Scientist: The target is a sigma factor-like helix-turn-helix DNA-binding protein from Bacillales, and the sequence may be one domain of it. Target sequence: MLNDENIIESLLVDNFTPEVSVLINHELETILNQYSTTDRAIILAKEYYGYQYTEISELLNMPVSTLKSRVFRMRKSIIQRRQSNES
Starting binder sequence: SARALFIRELSRPPPEEDPFVWRALEVGDALSDLDDEERTRRADEIMKEIHAAHGAPELYEERKRRKENLERRLRAA

Co-folded model of the target and the binder:
Amino acid sequence: MLNDENIIESLLVDNFTPEVSVLINHELETILNQYSTTDRAIILAKEYYGYQYTEISELLNMPVSTLKSRVFRMRKSIIQRRQSNES
Amino acid sequence: SARALFIRELSRPPPEEDPFVWRALEVGDALSDLDDEERTRRADEIMKEIHAAHGAPELYEERKRRKENLERRLRAA
């Protein structure tokens, strides 16, 4: 609870202007284009659309363990790229 | 097929009007130690708050509507 509130507060104060938001979304699209359409669907289904791994597993006929490892690696890579660009 | 429809629709570029896809990734990373059901629920709550705090609650609702529409189409396929 308290850690979740700190995370929320940090993300809420990180304000993006409309102009910066366009640049950030363009950067995200550039990064996602390096992944297959299947991997793009997986990361967006899980992290943006909020599907559970069991739901994705049934739809794609992929083991949950495979989905977890792919999502973990993609998320870390994508976030790391953004943090590097902020420096 | 249902798989092909799922992949096609969910691999589309993030909506240009929704700048918070990066936030969703960061929230997911912050909650990675939770079991999947709890992580999913908490992430959704946080994203709703983020959208509201930035004056864009309609974008949160559009995402939900797109998901519900896709699920209807998957059942028909």
Every structure and binding outcome we discuss is computed, and none has been measured in a laboratory. The first round joins L10H on the binder's helix 1, E49M on helix 3 and R63Y on helix 4. How does L10H/E49M/R63Y fare against the target compared with the baseline, the starting design?

Colleague: It is predicted to fare far worse, so the baseline stays. In the baseline, the binder's L10 packs against the target's A41, A45, Y49 and Y51. Its R63 hydrogen-bonds to the backbone of the target's Y48 and lies against Y48 and Y49, while E49 only grazes the target's L12. For the variant, the model finds no placement it trusts, so there are no new contacts to compare. Putting a polar histidine into L10's greasy pocket may hurt, but the three edits can't be separated.

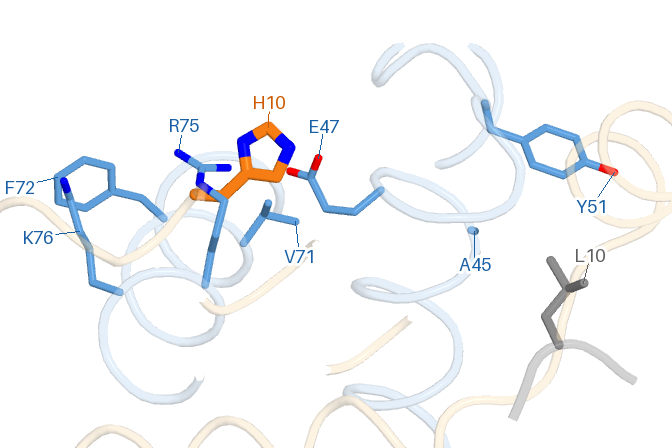
L10H on the binder, with the variant laid onto the earlier design's pose (old side chain gray, new one orange, target residues blue), near the target's A45, Y51 and F72. Throughout, dashed lines are the polar contacts of just the one model drawn; a bond that most other predictions lack is treated as absent in the text.

Scientist: Next is D29N, on the binder's helix 2. Does it represent an improvement in binding?

Colleague: No; predicted binding is neither better nor worse, and the baseline stays. D29 forms salt bridges with the target's R75 and K76 and packs on R75 and I79. N29 keeps the packing but, having no charge, loses both salt bridges. Perhaps those charge pairs add little here beyond the packing that remains.

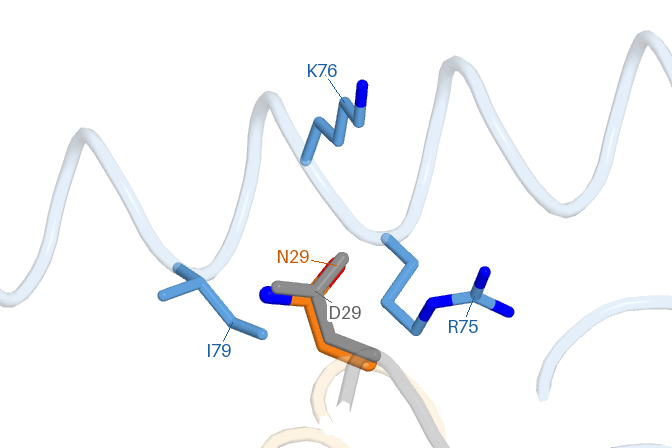
D29N on the binder, with the target's R75, K76 and I79.

Scientist: Then F6Y, on helix 1. Is binding better after it, or not?

Colleague: Not better; it is predicted to be about unchanged, and the baseline stays. F6 sits among the target's A45, Y51, L59 and L60, whereas Y6 keeps only L59. The ring is still aromatic but now carries a polar hydroxyl, which may suit such greasy surroundings less well. Why losing those contacts costs so little isn't clear from the model.

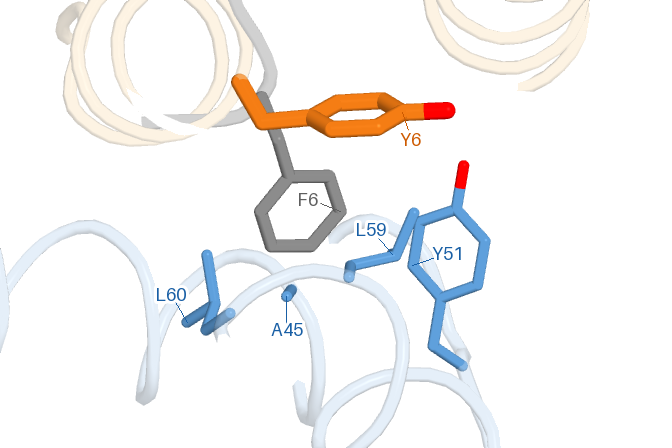
F6Y on the binder, with the target's A45, Y51, L59 and L60.

Scientist: How would you rate L25R, on helix 2, as a modification to the binder's binding?

Colleague: Neutral, most likely, by the prediction, so it isn't carried forward. L25 packs on the target's I43, E47, I78 and I79. R25 has no steady contact with the target, and the whole pose shifts. Elsewhere, the binder's I7 gains A41 and its R66 gains Y49, while W22 loses R82. Those gains may offset the losses, but the contacts don't settle it.

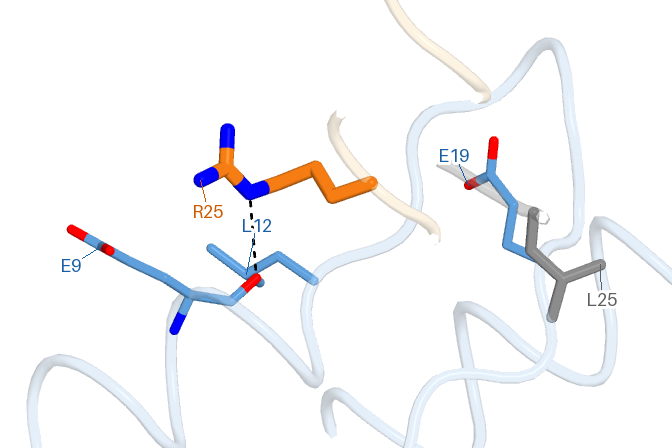
L25R on the binder, with the old binder laid onto the new pose, near the target's E9, L12 and E19.

Scientist: The next round combines R23W and A24E on helix 2 with R63F on helix 4. How does R23W/A24E/R63F compare with the baseline?

Colleague: It is predicted to fare worse, so the baseline holds. R23 makes a salt bridge with the target's D14 and hydrogen-bonds to that residue's backbone. W23 still packs on L11 and F16 but loses D14 entirely. E24 keeps A24's contact with Y48 and adds the target's E47, another acid. F63 still lies on Y48 and Y49 without R63's hydrogen bond. Losing the charge pair with D14 is a plausible cost, though the edits came together and none can be blamed alone.

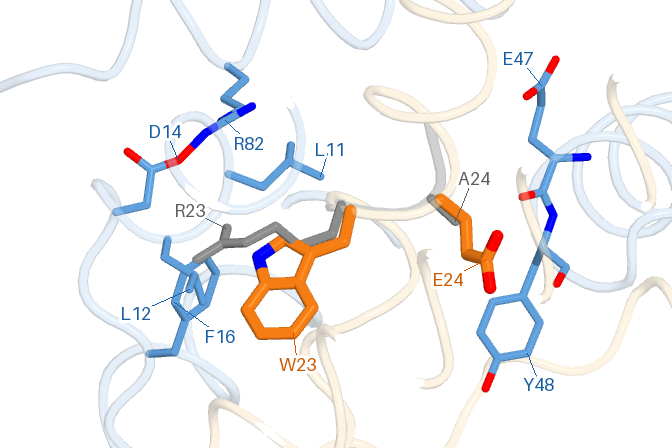
R23W and A24E on the binder, with the target's D14, F16, E47 and Y48 among the residues drawn.

Scientist: Now P14T in the loop after helix 1, with R63V and K67Y on helix 4. Does P14T/R63V/K67Y improve binding?

Colleague: No, a regression, and a large one by the prediction; the baseline stays. P14 has only a marginal contact with the target's E29. R63 and K67 matter more: their side chains hydrogen-bond to the backbones of the target's Y48 and Y49 respectively, and K67 also packs on Y49 and Y51. The model has no trustworthy placement for the variant. V63 can't hydrogen-bond through its side chain as arginine does, which may contribute, but the edits can't be untangled.

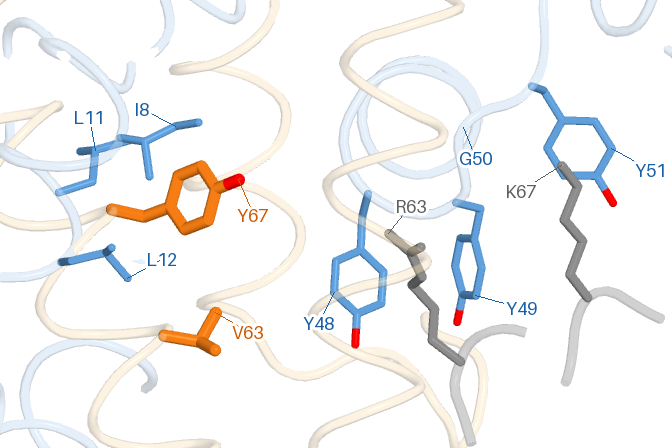
K67Y and R63V on the binder, with the variant laid onto the earlier design's pose, near the target's Y48, Y49 and Y51.

Scientist: The next round has P19S and D29E on helix 2, with H54N on helix 3. Is binding better after P19S/D29E/H54N, or not?

Colleague: Better, yes, by the prediction, and all three edits are carried into a new baseline. P19 barely reaches the target's S21 and N25, while S19 packs on F16. E29 keeps D29's acid charge and its salt bridges with the target's R75 and K76. N54 gives up H54's packing on L12 for a slight contact with N15 and F16. A longer acid facing two basic residues is sensible chemistry, but no edit can claim the gain alone.

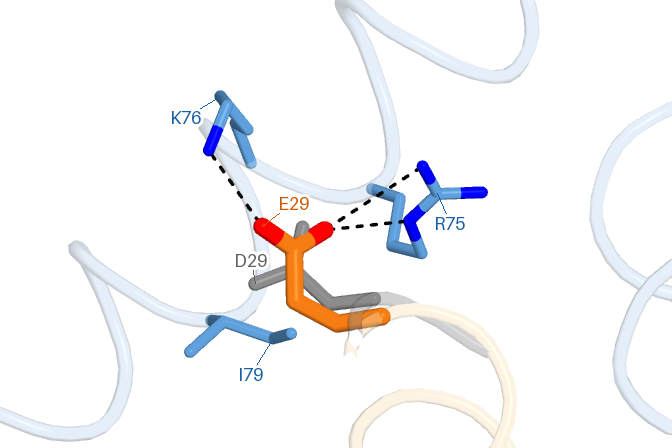
D29E on the binder, with the target's R75, K76 and I79.

Scientist: From that new baseline, how do you rate D18L, on helix 2?

Colleague: Beneficial, most likely, and it joins the baseline. D18 packs on the target's N25 and L28 but sits close to the target's E29, an acid like itself. L18 keeps both neighbors and packs on E29 too. Removing the like charge and offering L28 a greasy partner probably explains the predicted gain.

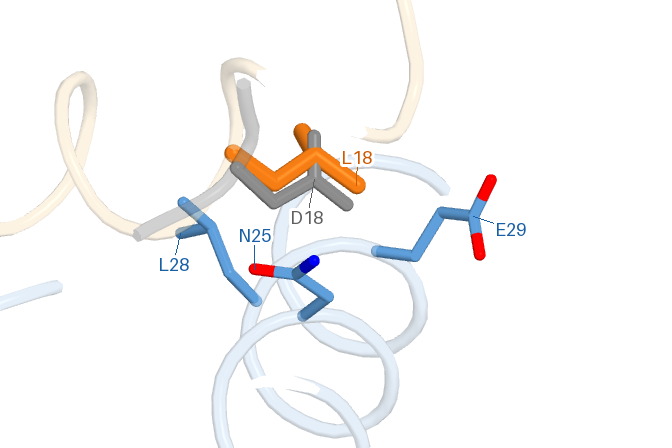
D18L on the binder, with the target's N25, L28 and E29.

Scientist: How does L31D, near the end of helix 2, fare against the updated baseline?

Colleague: Far worse, by the prediction, so L31 is kept. L31 packs on the target's I8, whereas D31 has no steady contact with the target. A charged side chain is a poor substitute for leucine beside isoleucine, which may be the main cost. The binder's I7 and S11 also lose their contacts with the target's A41.

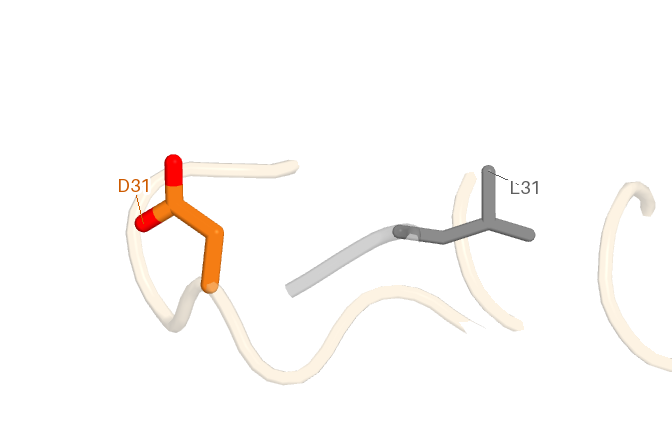
L31D on the binder, with the old binder laid onto the new pose and no target residue close enough to be drawn.

Scientist: Does W22Y, also on helix 2, represent an improvement?

Colleague: Yes, a predicted improvement, and Y22 enters the baseline. W22 packs on the target's L28, I78 and R82. Y22 keeps R82 and exchanges the other two for I24 and I79. The smaller aromatic ring may simply fit this mixed patch better, though the contact list alone doesn't prove it.

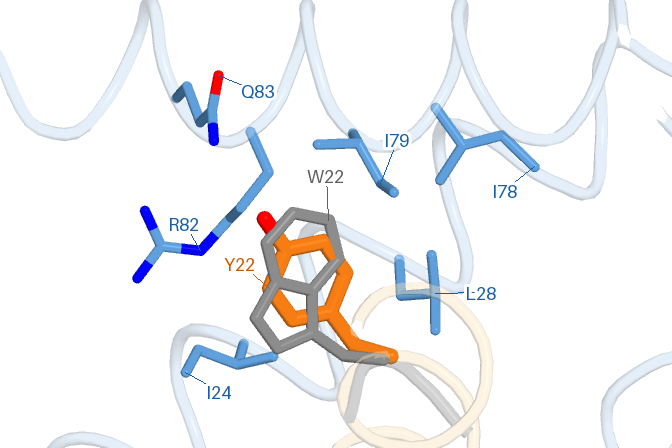
W22Y on the binder, with the target's I24, L28, I79 and R82 among the residues drawn.

Scientist: With Y22 in place, is binding better after R39I, on helix 3, or not?

Colleague: Not better; it is predicted to be about unchanged, and R39 stays. R39 has a salt bridge with the target's E47 but also sits near the like-charged K46 and R75. I39 touches nothing steadily. Losing the attraction and the repulsion together may roughly cancel out.

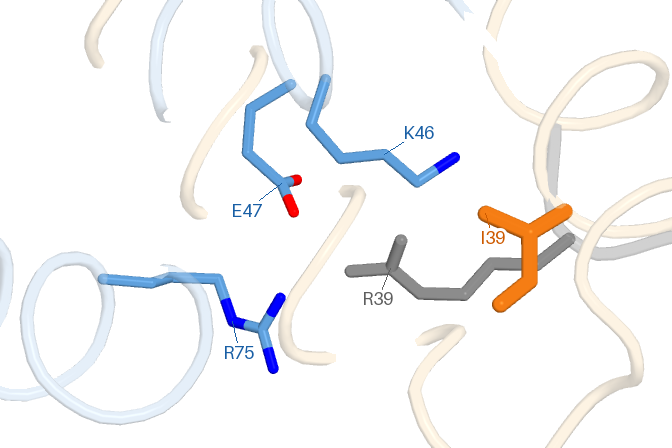
R39I on the binder, with the target's K46, E47 and R75.

Scientist: Rate A24N, on helix 2.

Colleague: Harmful, most likely, and by a large margin, so A24 stays. A24 packs on the target's Y48. N24 drops that contact and instead hydrogen-bonds to both the side chain and the backbone of E47. More hydrogen bonds don't rescue the prediction; a polar side chain may suit the place beside Y48 less well than small, greasy alanine.

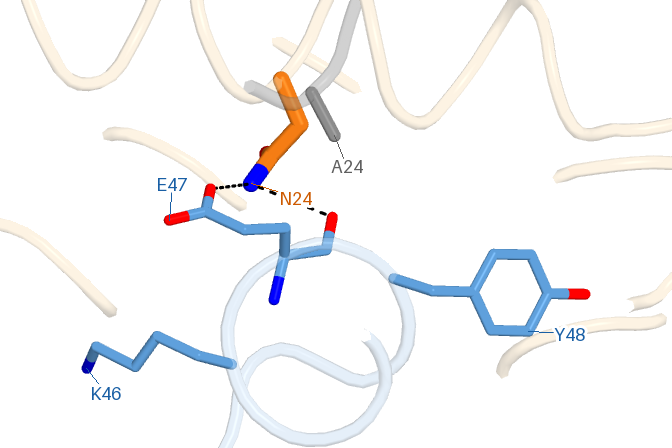
A24N on the binder, with the target's K46, E47 and Y48.

Scientist: E49L revisits helix 3, this time alone. How does it compare with the baseline?

Colleague: It is predicted to fare about equally, so E49 stays. E49 barely meets the target's L12, while L49 packs on it, one greasy side chain against another. Elsewhere, the salt bridge between the binder's R23 and the target's D14 disappears, which may offset that gain.

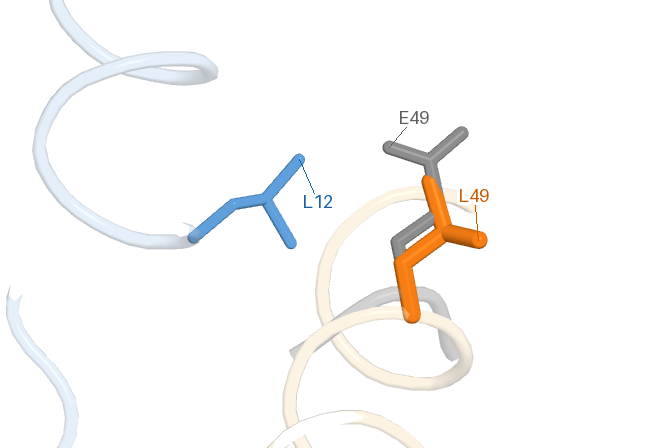
E49L on the binder, with the target's L12.

Scientist: Does D36L, at the start of helix 3, improve binding?

Colleague: No, a regression, and a large one by the prediction; D36 remains. D36 makes a salt bridge with the target's K46, hydrogen-bonds to the backbone of Y53 and packs on Y53. L36 retains only the packing. Leucine can't replace an acid facing a lysine, which probably accounts for much of the drop.

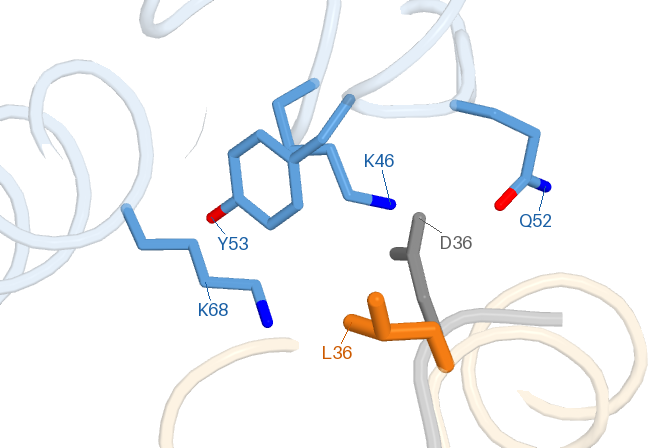
D36L on the binder, with the target's K46, Q52, Y53 and K68.

Scientist: Is binding better after V21S, on helix 2, or not?

Colleague: Not. It's predicted to be far worse, and V21 stays. V21 packs on the target's L28, L44 and Y48, but S21 reaches only Y48. Serine is smaller and more polar, so it likely leaves the two leucines without a greasy partner.

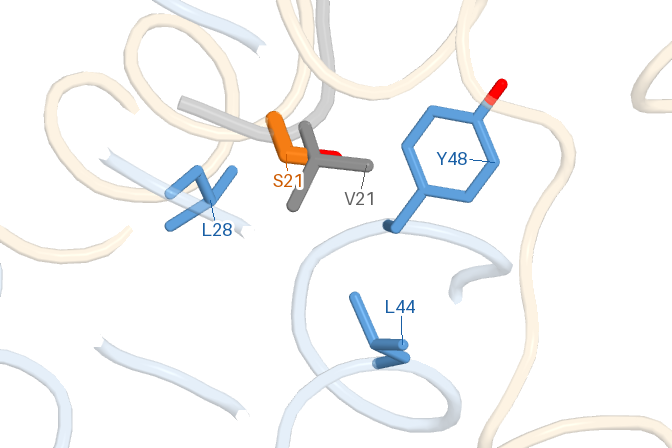
V21S on the binder, with the target's L28, L44 and Y48.

Scientist: And L10V, back on helix 1: how do you rate it?

Colleague: Neutral, most likely, so L10 stays. L10 packs on the target's A45, Y49 and Y51. V10 keeps Y49, loses the other two and picks up A41. Valine is shorter but still greasy, which may be why the prediction hardly moves.

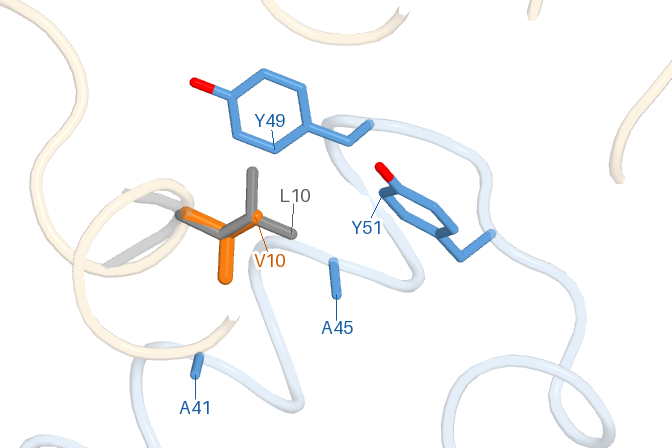
L10V on the binder, with the target's A41, A45, Y49 and Y51.

Scientist: Which design is the overall best, and how does it compare with the start?

Colleague: The best is the baseline set by W22Y. It carries D18L, P19S, W22Y, D29E and H54N, and is predicted to bind far better than the starting design. Final binder sequence: SARALFIRELSRPPPEELSFVYRALEVGEALSDLDDEERTRRADEIMKEIHAANGAPELYEERKRRKENLERRLRAA

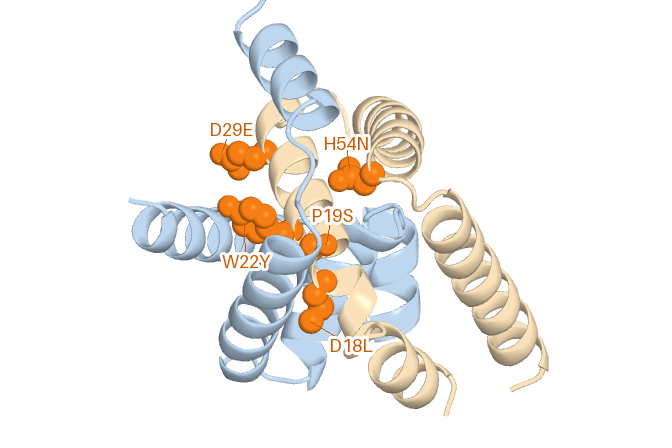
The whole final complex, with the target pale blue, the binder pale orange and the side chains that differ from the start shown as orange spheres.

Scientist: So what does this target want from a binder?

Colleague: The predictions favor a greasy helix 2 with charges placed at particular spots. Position 21 wants a greasy side chain against the target's L28 and L44, position 31 wants one against I8, and position 18 does better with leucine than with an acid beside E29. Position 22 favors tyrosine over tryptophan. Position 24 favors small alanine by Y48: asparagine is predicted to hurt badly, and glutamate appears only in a losing combination.

On helix 3, position 36 wants an acid for the target's K46 and the backbone of Y53. At position 29, an acid can pair with R75 and K76, but asparagine does about as well as aspartate, and glutamate's benefit is tied up with two other edits.

Position 10 accepts leucine or valine; histidine was tried only in a losing combination. Keeping R23 near D14, and R63 and K67 near Y48 and Y49, looks prudent, but their replacements were never tested alone. Positions 6, 25, 39 and 49 each tolerate the single edit tried there.

Above all, avoid putting polar or charged groups where the binder meets greasy target residues, removing the acid that faces K46, or judging an edit by its number of hydrogen bonds, as A24N shows.